# Mutating an antibody Fv against an Omp19 domain protein

The target is the alkaline proteinase inhibitor/outer membrane lipoprotein Omp19 domain-containing protein from Alphaproteobacteria.

Target sequence: MKWAAVMAVAMAISSAASGQTLKLMDLVDPAMLKDIYGAWELQDAKGRKRCRVVLKSESTIGGSQIDVAKDCARTFPVMDEIAAWRLYEGWTIGFADATRKLRIRFSTPDNRYVAEPETDGIFTIVKK

Starting heavy and light chains, each numbered sequentially: VH: EVKLEESGGGLVQPGRSMKLSCVASGFDFSENAMNWVRQSPEKGLEWIAQILSKDFGYETYYSDSVKGRFTISRDDSKSSVYLQMKNLRSEDMGIYYCTWSGVESSNWGQGTSVTVSS VL: DVVMTQTPLSLPVSLGDQASISCRSSQSFLNRYDLILLHWYLQKPGQSPKLLIHRVSDRASGVPDRFSGSGSGTDFTLKISRVEAEDLGVYFCSQATQLPFTFGGGTKLELK

Backbone model:
Amino acid sequence: MKWAAVMAVAMAISSAASGQTLKLMDLVDPAMLKDIYGAWELQDAKGRKRCRVVLKSESTIGGSQIDVAKDCARTFPVMDEIAAWRLYEGWTIGFADATRKLRIRFSTPDNRYVAEPETDGIFTIVKK
Amino acid sequence: EVKLEESGGGLVQPGRSMKLSCVASGFDFSENAMNWVRQSPEKGLEWIAQILSKDFGYETYYSDSVKGRFTISRDDSKSSVYLQMKNLRSEDMGIYYCTWSGVESSNWGQGTSVTVSS
Amino acid sequence: DVVMTQTPLSLPVSLGDQASISCRSSQSFLNRYDLILLHWYLQKPGQSPKLLIHRVSDRASGVPDRFSGSGSGTDFTLKISRVEAEDLGVYFCSQATQLPFTFGGGTKLELK
Repeated sequence: MKWAAVMAVAMAISSAASGQTLKLMDLVDPAMLKDIYGAWELQDAKGRKRCRVVLKSESTIGGSQIDVAKDCARTFPVMDEIAAWRLYEGWTIGFADATRKLRIRFSTPDNRYVAEPETDGIFTIVKK
Repeated sequence: EVKLEESGGGLVQPGRSMKLSCVASGFDFSENAMNWVRQSPEKGLEWIAQILSKDFGYETYYSDSVKGRFTISRDDSKSSVYLQMKNLRSEDMGIYYCTWSGVESSNWGQGTSVTVSS
Repeated sequence: DVVMTQTPLSLPVSLGDQASISCRSSQSFLNRYDLILLHWYLQKPGQSPKLLIHRVSDRASGVPDRFSGSGSGTDFTLKISRVEAEDLGVYFCSQATQLPFTFGGGTKLELK
């Protein structure tokens, strides 16, 4: 219905993701998780702002442990609040805060991870 | 303004069941984890259960004292969280709060009283 | 389970006094360097707990600057620089870093 489409335009910015509901990647293959563990770099769209994180296998509240470089919050303030990472189907990487709220997700429509939402200018995450 | 309103408490006999409800407003309920916490004179404040948001598959966690007897659930369309309590014991007596915490905030309802007495 | 031990259980004061409340955890929190989810609450009679301090030292919105939190490792402290009548009640520390989430036993701040 046209009214639903118009009303959903404002919701579609946030609800376009609901047509691609995140499903947890549970018990798929531990060997594939090894390709995701390790050092990654957050970057803005131009690659001028950068900071490092380490995606770890150890458990914590809301997923797995993440090490955030000491000065990363100065570059991207939201990173001061990130406490865990989690993997979803389609190899989507989610960053969650300590209250178990998803704050950033990185989807890979091609061969590059793109942030959604783009918070504090974080555009991509790159394996190192 | 965040509001949390619990209901469903009252007097119950040991071994019986009771369901608590909490209606929430003033924040993005469907994106946030929700908790139940109880308070009794003997044990003080005690976390009981947590249910995560849809983005986390509605995963649930329980304290050992209630595991297997209590079930937390939610209905995002009604902005409500529930606690189904089965096989109630005298040690379950207390004031039950539903709670929500963001990074810089923690909001508690007024509580609903559960009295377990024969 | 992380046991949170508060001292003292009762803290009699006069208005204008400085007050200090201790919270000790049974183990150090294994968390990212700046994410120790140790919180302080005040519960006044007939009310639910209200957040005072989150993440060890950060005051919640609307909390006066006479309240301060500090600590690291297993030892955490809440200080009130000048006690006012509205500060009376029971103070709780809590940890939300590890399941199960746990609370201290409380400290009653009361007039002498």

All structures and outcomes here are computed predictions that no measurement has verified.

## Round 1

Light L35P in CDR-L1 and R55L in CDR-L2 decrease predicted affinity, so the starting Fv remains the working design. The original leucine rests against target E81 and A83, and the arginine forms a salt bridge with target D80. The variant cannot be placed reliably, but losing that charge and constraining the loop with proline are plausible costs.

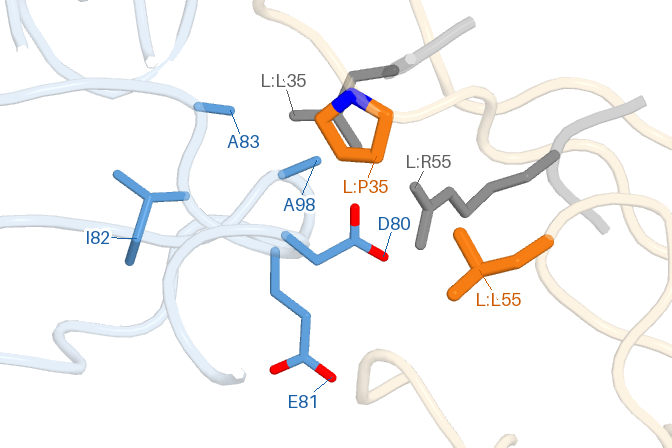
Light L35P and R55L near target D80, E81 and A83, with old side chains gray, new ones orange and target residues blue. Each close-up shows one of several predicted models, with close polar atoms joined by dashes; only those that persist from model to model count as bonds in the text.

## Round 2

Heavy E31D in CDR-H1 and G102D in CDR-H3 come out ahead in the prediction and are kept. Before and after, heavy position 31 only grazes target K101, and heavy position 102 grazes target T99. These contacts do not explain the gain.

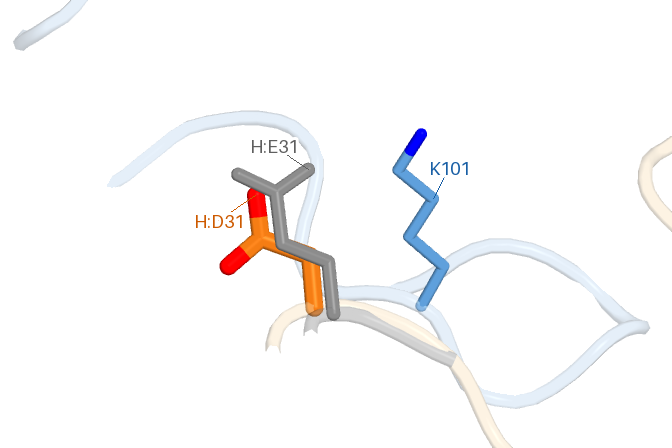
Heavy E31D beside target K101.

## Round 3

With light L99G and F101H in CDR-L3, the Fv is predicted to bind far more weakly, and both are dropped. The leucine covers target I61, while the phenylalanine just reaches target R100. No dependable complex emerges; glycine may both uncover a hydrophobic spot and loosen the loop.

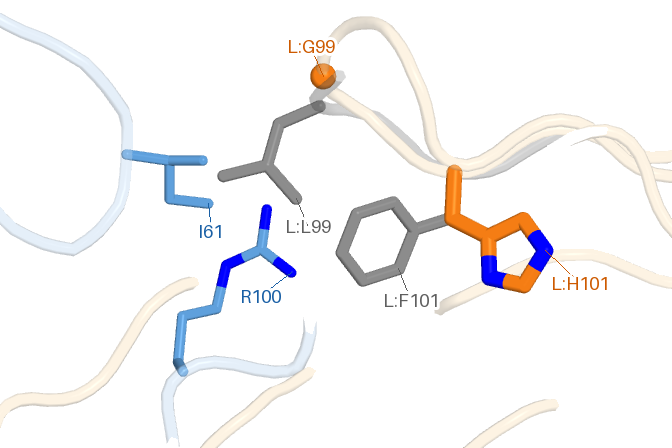
Light L99G and F101H, overlaid on the earlier pose, near target I61 and R100.

## Round 4

Heavy N32V in CDR-H1, with Q50F and D55E in CDR-H2, is expected to hurt, so the working design stands. Valine gives up a faint contact with target K101, and phenylalanine settles against target I61. Glutamate keeps the backbone hydrogen bond to target Y88, trades L102 for T21 and forms a salt bridge with R105. These apparently useful contacts leave the setback unexplained.

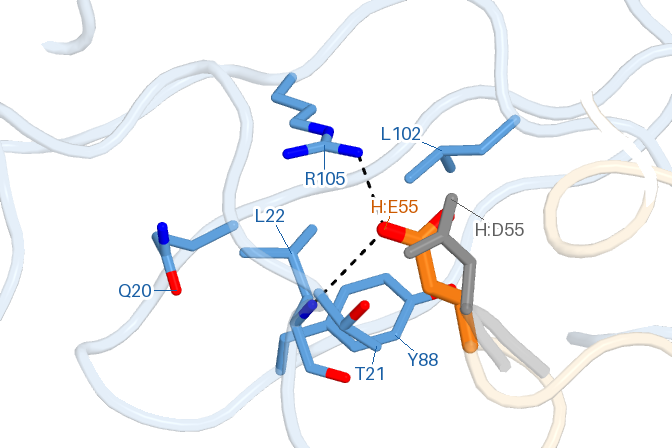
Heavy D55E among target T21, Y88, L102 and R105.

## Round 5

The predicted effect of heavy D102L and light F101I is strongly negative, and neither stays. The original CDR3 residues only brush target T99 and R100, respectively, and the variant's placement is uncertain. Such faint contacts cannot account for so large a loss.

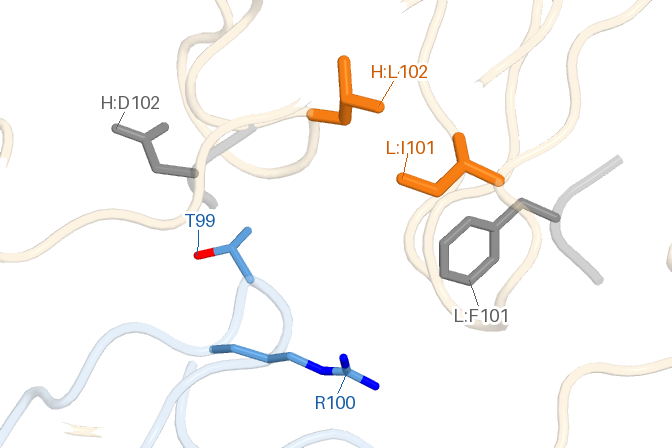
Heavy D102L and light F101I near target T99 and R100.

## Round 6

Light R32V in CDR-L1 and F101Y in CDR-L3 come out behind in the prediction and are discarded. The arginine donates a hydrogen bond to the backbone of target D80. Valine's side chain cannot, and merely skims target K56, Q65 and D67. Tyrosine remains peripheral like phenylalanine, making the lost bond the likelier cause.

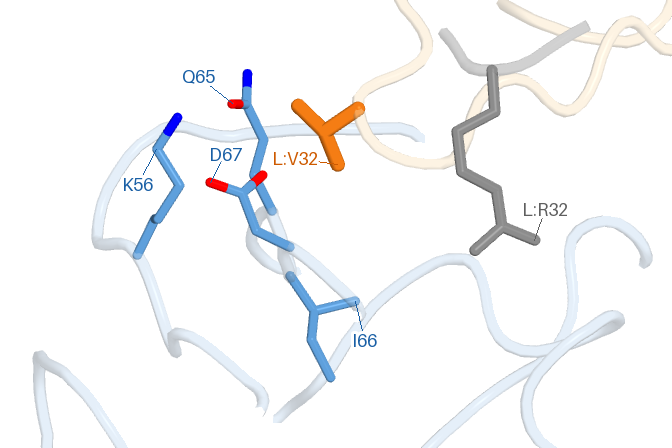
Light R32V near target K56, Q65 and D67, with the old binder overlaid on the new pose.

## Round 7

Predicted affinity falls sharply with heavy D31W plus light L37V and T97Q, so all are rejected. Light L37 in CDR-L1 lies against target A98, heavy D31 hardly meets target K101, and light T97 in CDR-L3 has no consistent partner. Without a reliable pose, valine's shorter reach and tryptophan's bulk are only possible explanations.

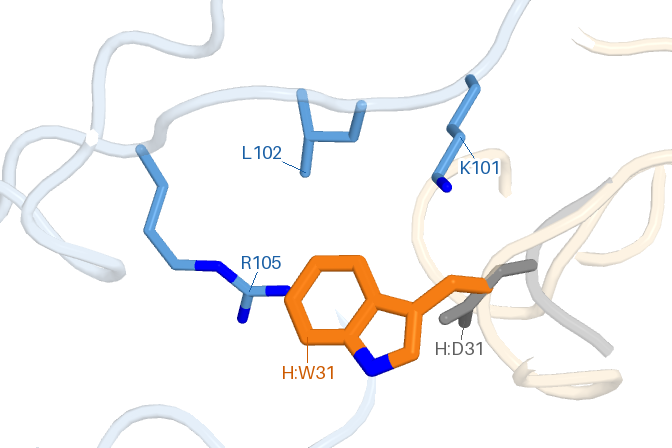
Heavy D31W near target K101, L102 and R105.

## Round 8

Heavy F56V and E104F with light D34Y are expected to hurt greatly and are set aside. Heavy F56 in CDR-H2 nestles among target G62, R86, A96, R100, K101 and L102. Heavy E104 in CDR-H3 and light D34 in CDR-L1 face like charges, target E81 and D80. The variant finds no convincing pose. Valine may underfill the phenylalanine's site, outweighing any relief from repulsion.

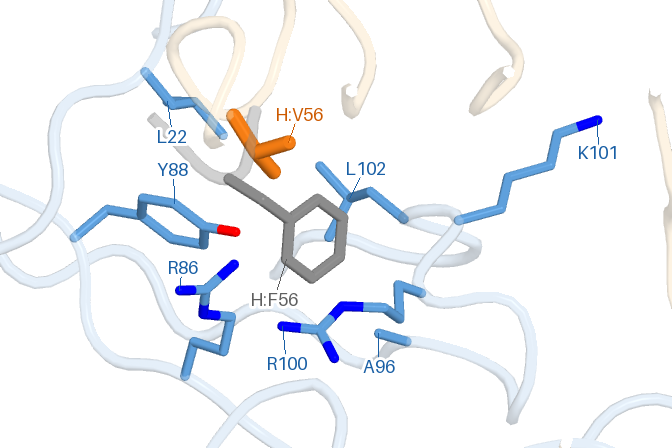
Heavy F56V amid target R86, A96, R100 and L102.

## Round 9

Heavy A33G in CDR-H1 and V103L in CDR-H3 lower predicted affinity and are not adopted. Glycine loses a slight contact with target T99, while leucine reaches T99 as well as valine's partners, target E81 and D97. Elsewhere, heavy Q50 gains a hydrogen bond to target R100, but light R55 loses target D80 and light L99 loses target I61. Those indirect losses may outweigh the gains.

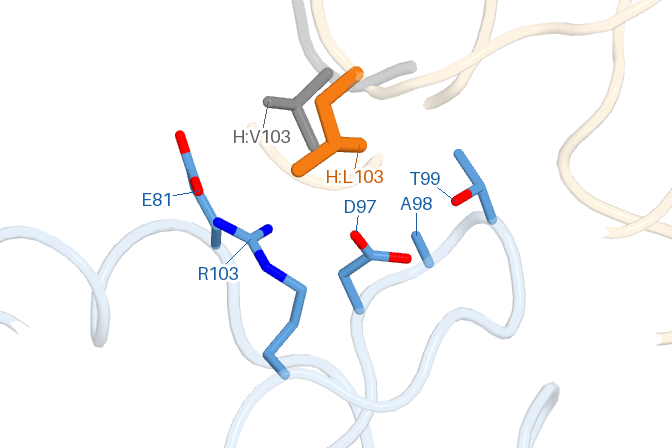
Heavy V103L beside target E81, D97 and T99.

## Round 10

With heavy G57D in CDR-H2 and S101E in CDR-H3, the Fv is predicted to bind more tightly, and both join the working design. The positions remain in marginal contact with target L24 and T99, respectively. Heavy Q50 gains a hydrogen bond to target R100, so the benefit may be indirect, although that bond also appears in round 9.

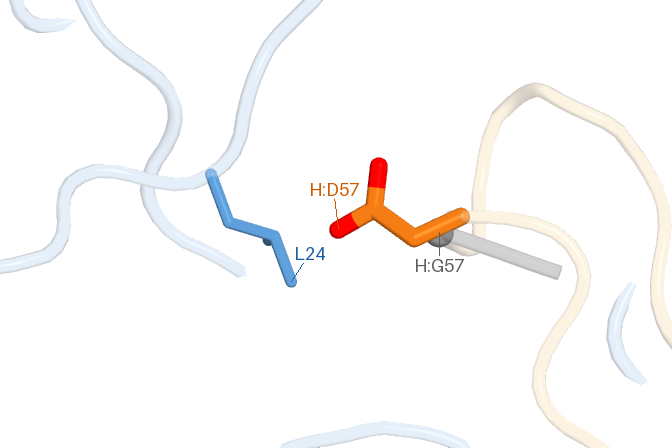
Heavy G57D next to target L24.

## Round 11

Heavy F56N and D102E come out far behind in the prediction and are dropped. Asparagine replaces phenylalanine's broad packing with hydrogen bonds to target R86, Y88 and the R100 backbone, while heavy D55 loses its bond to target Y88. Heavy position 102 still only brushes target T99. Polar bonds seem a poor substitute for nonpolar bulk at heavy position 56.

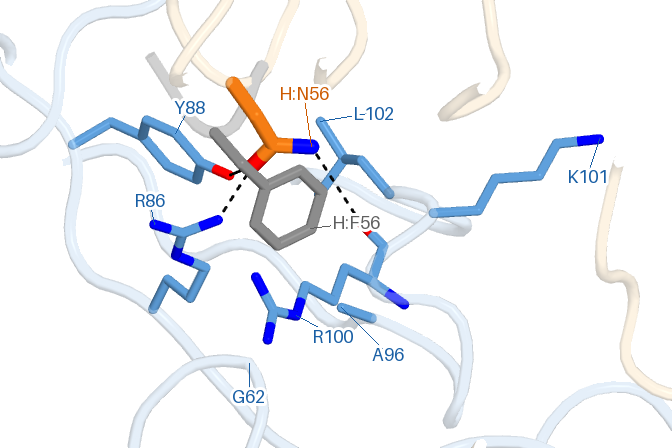
Heavy F56N among target R86, Y88 and R100.

## Round 12

Heavy F56M and V103Y with light D34S increase predicted affinity, and all carry forward. Flexible, nonpolar methionine preserves most of phenylalanine's packing and adds a backbone hydrogen bond to target R86. Tyrosine keeps target E81 but leaves D97. Serine replaces repulsion from target D80 with hydrogen bonds to its side chain and backbone. Heavy D55 also gains a salt bridge with target R105. The serine's chemistry is appealing, but no mutation can be credited alone.

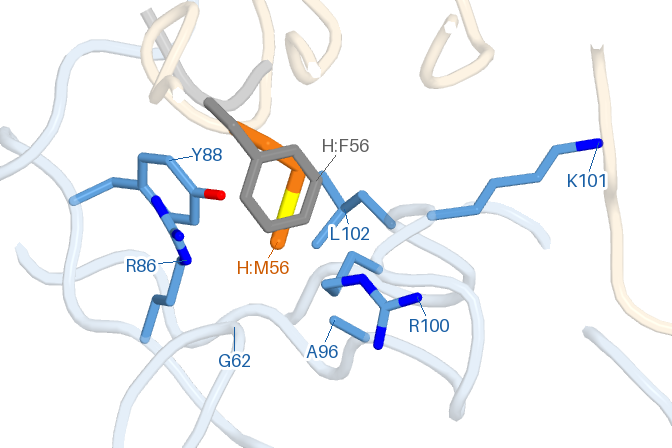
Heavy F56M surrounded by target G62, R86, A96, R100 and L102.

## Round 13

Light S34H and F101Y have a large negative predicted effect, leaving the working design unchanged. Histidine still bonds to target D80, but no longer to its backbone. Tyrosine leaves target I61 and hydrogen-bonds to target R100, which loses its bond with heavy Q50. Light L35 and L37 also lose contacts, suggesting that the larger side chains disturb the surrounding fit.

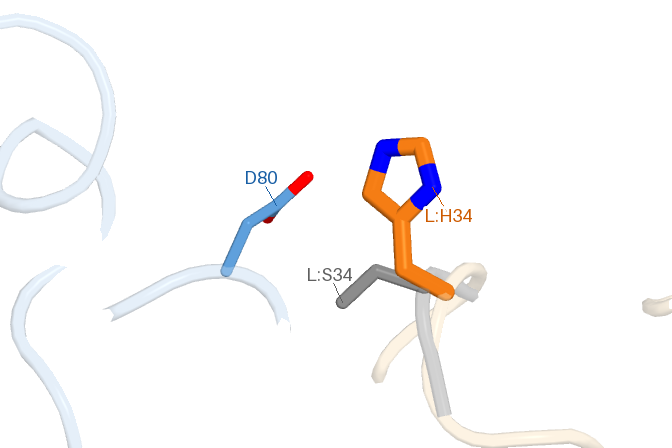
Light S34H beside target D80.

## Round 14

The variant with heavy D31E and Y103L is predicted to bind more weakly and is discarded. Either acid hardly reaches target K101. Leucine adds target D97 and T99 to the E81 contact, but light R32 loses its hold on target V68, M79 and I82. As in round 9, leucine here accompanies light-chain losses that may outweigh its extra packing.

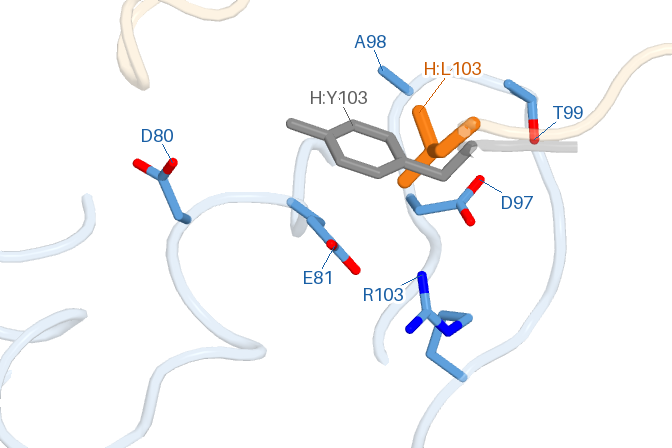
Heavy Y103L near target E81, D97 and T99.

## Round 15

Heavy N32D in CDR-H1 and L52D in CDR-H2 greatly decrease predicted affinity, and neither is kept. The original residues lean on target K101 and R100, respectively, and the aspartates form salt bridges with those same partners. However, heavy D55 switches from target R105 to R86, and heavy M56 loses target G62. This rearrangement, plus stripping water from the new charges, may cost more than the bridges return.

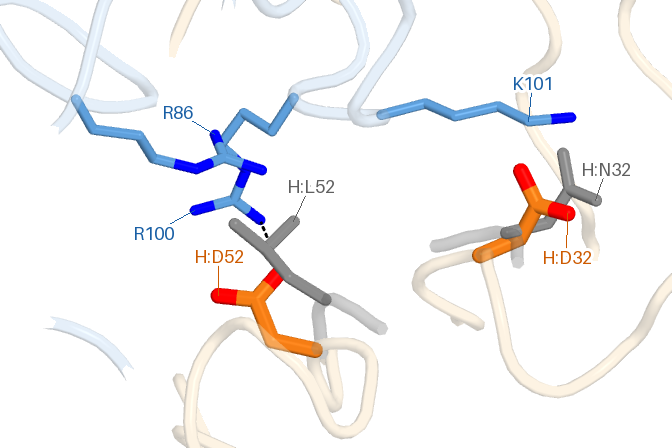
Heavy N32D and L52D with target R86, R100 and K101.

## Round 16

Light R32V and L99W are expected to hurt and are left out. Valine abandons arginine's contact with target V68 and its hydrogen bonds to the M79 and I82 backbone. Tryptophan covers target I61 as leucine does. Heavy-chain bonds to target R100 and R105 also vanish. Together with round 6, this points toward the arginine, without isolating it.

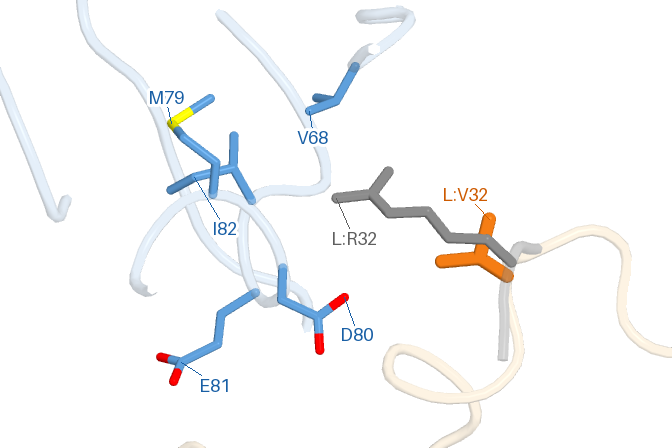
Light R32V near target V68, M79 and I82.

## Round 17

Heavy D55Y with light R32E and L35A finishes far behind in the prediction, so the working design stays. Tyrosine retains aspartate's packing and its backbone bond to target Y88, but cannot form the R105 salt bridge. Glutamate loses all of arginine's contacts, and alanine withdraws from target E81 and A83, scarcely reaching A98. Losses on both chains probably add up.

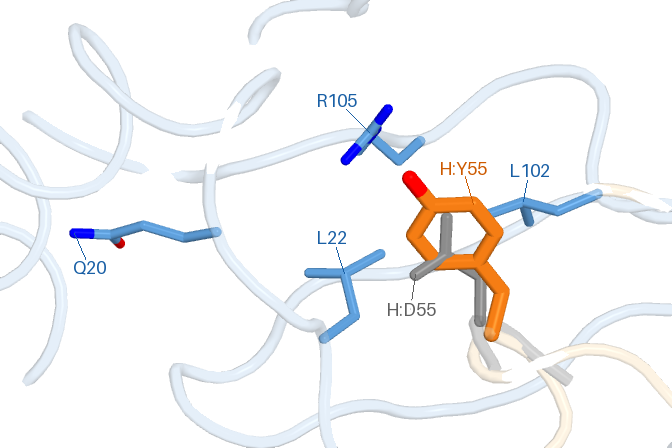
Heavy D55Y near target L22, L102 and R105.

## The final design

The best design comes from round 12 and is predicted to bind far more tightly than the start. It carries heavy E31D, F56M, G57D, S101E, G102D and V103Y, plus light D34S.

Final sequences: VH: EVKLEESGGGLVQPGRSMKLSCVASGFDFSDNAMNWVRQSPEKGLEWIAQILSKDMDYETYYSDSVKGRFTISRDDSKSSVYLQMKNLRSEDMGIYYCTWEDYESSNWGQGTSVTVSS VL: DVVMTQTPLSLPVSLGDQASISCRSSQSFLNRYSLILLHWYLQKPGQSPKLLIHRVSDRASGVPDRFSGSGSGTDFTLKISRVEAEDLGVYFCSQATQLPFTFGGGTKLELK

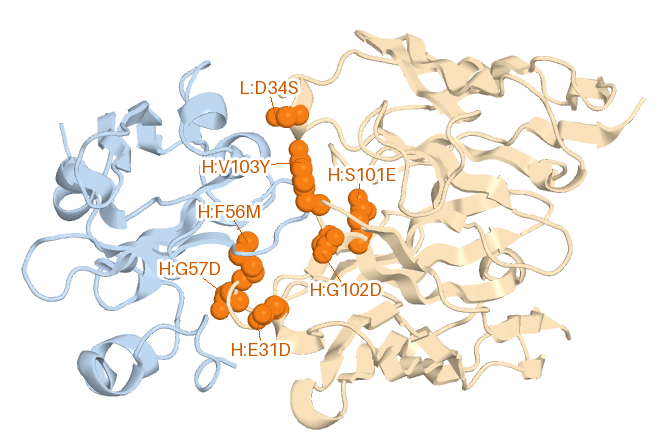
The final complex, with the target pale blue, the binder pale orange and side chains that differ from the start as orange spheres.

## What this target wants

Because mutations come in groups, preferences at single positions are inferences. On the heavy chain, the predictions favor a sizeable nonpolar residue at 56, methionine or phenylalanine, among target R86, A96, R100 and L102. Around it, heavy D55, E59 and D102 pair with target R105, R86 and K101, while uncharged heavy Q50 and L52 meet target R100. Tyrosine appears preferable to leucine at heavy 103.

On the light chain, they favor arginine at 32 to bond with the backbone around the target's M79–E81 helix, and a small, neutral hydrogen-bond donor at 34, facing target D80. Hydrophobic light L35 and L37 cover target A98, while light L99 and F101 cover target I61.

The predictions disfavor shrinking those leucines, replacing light R32 or F101, and making heavy 56 small or polar. They also argue against adding salt bridges, as with aspartates at heavy 32 and 52, when neighboring contacts suffer for it.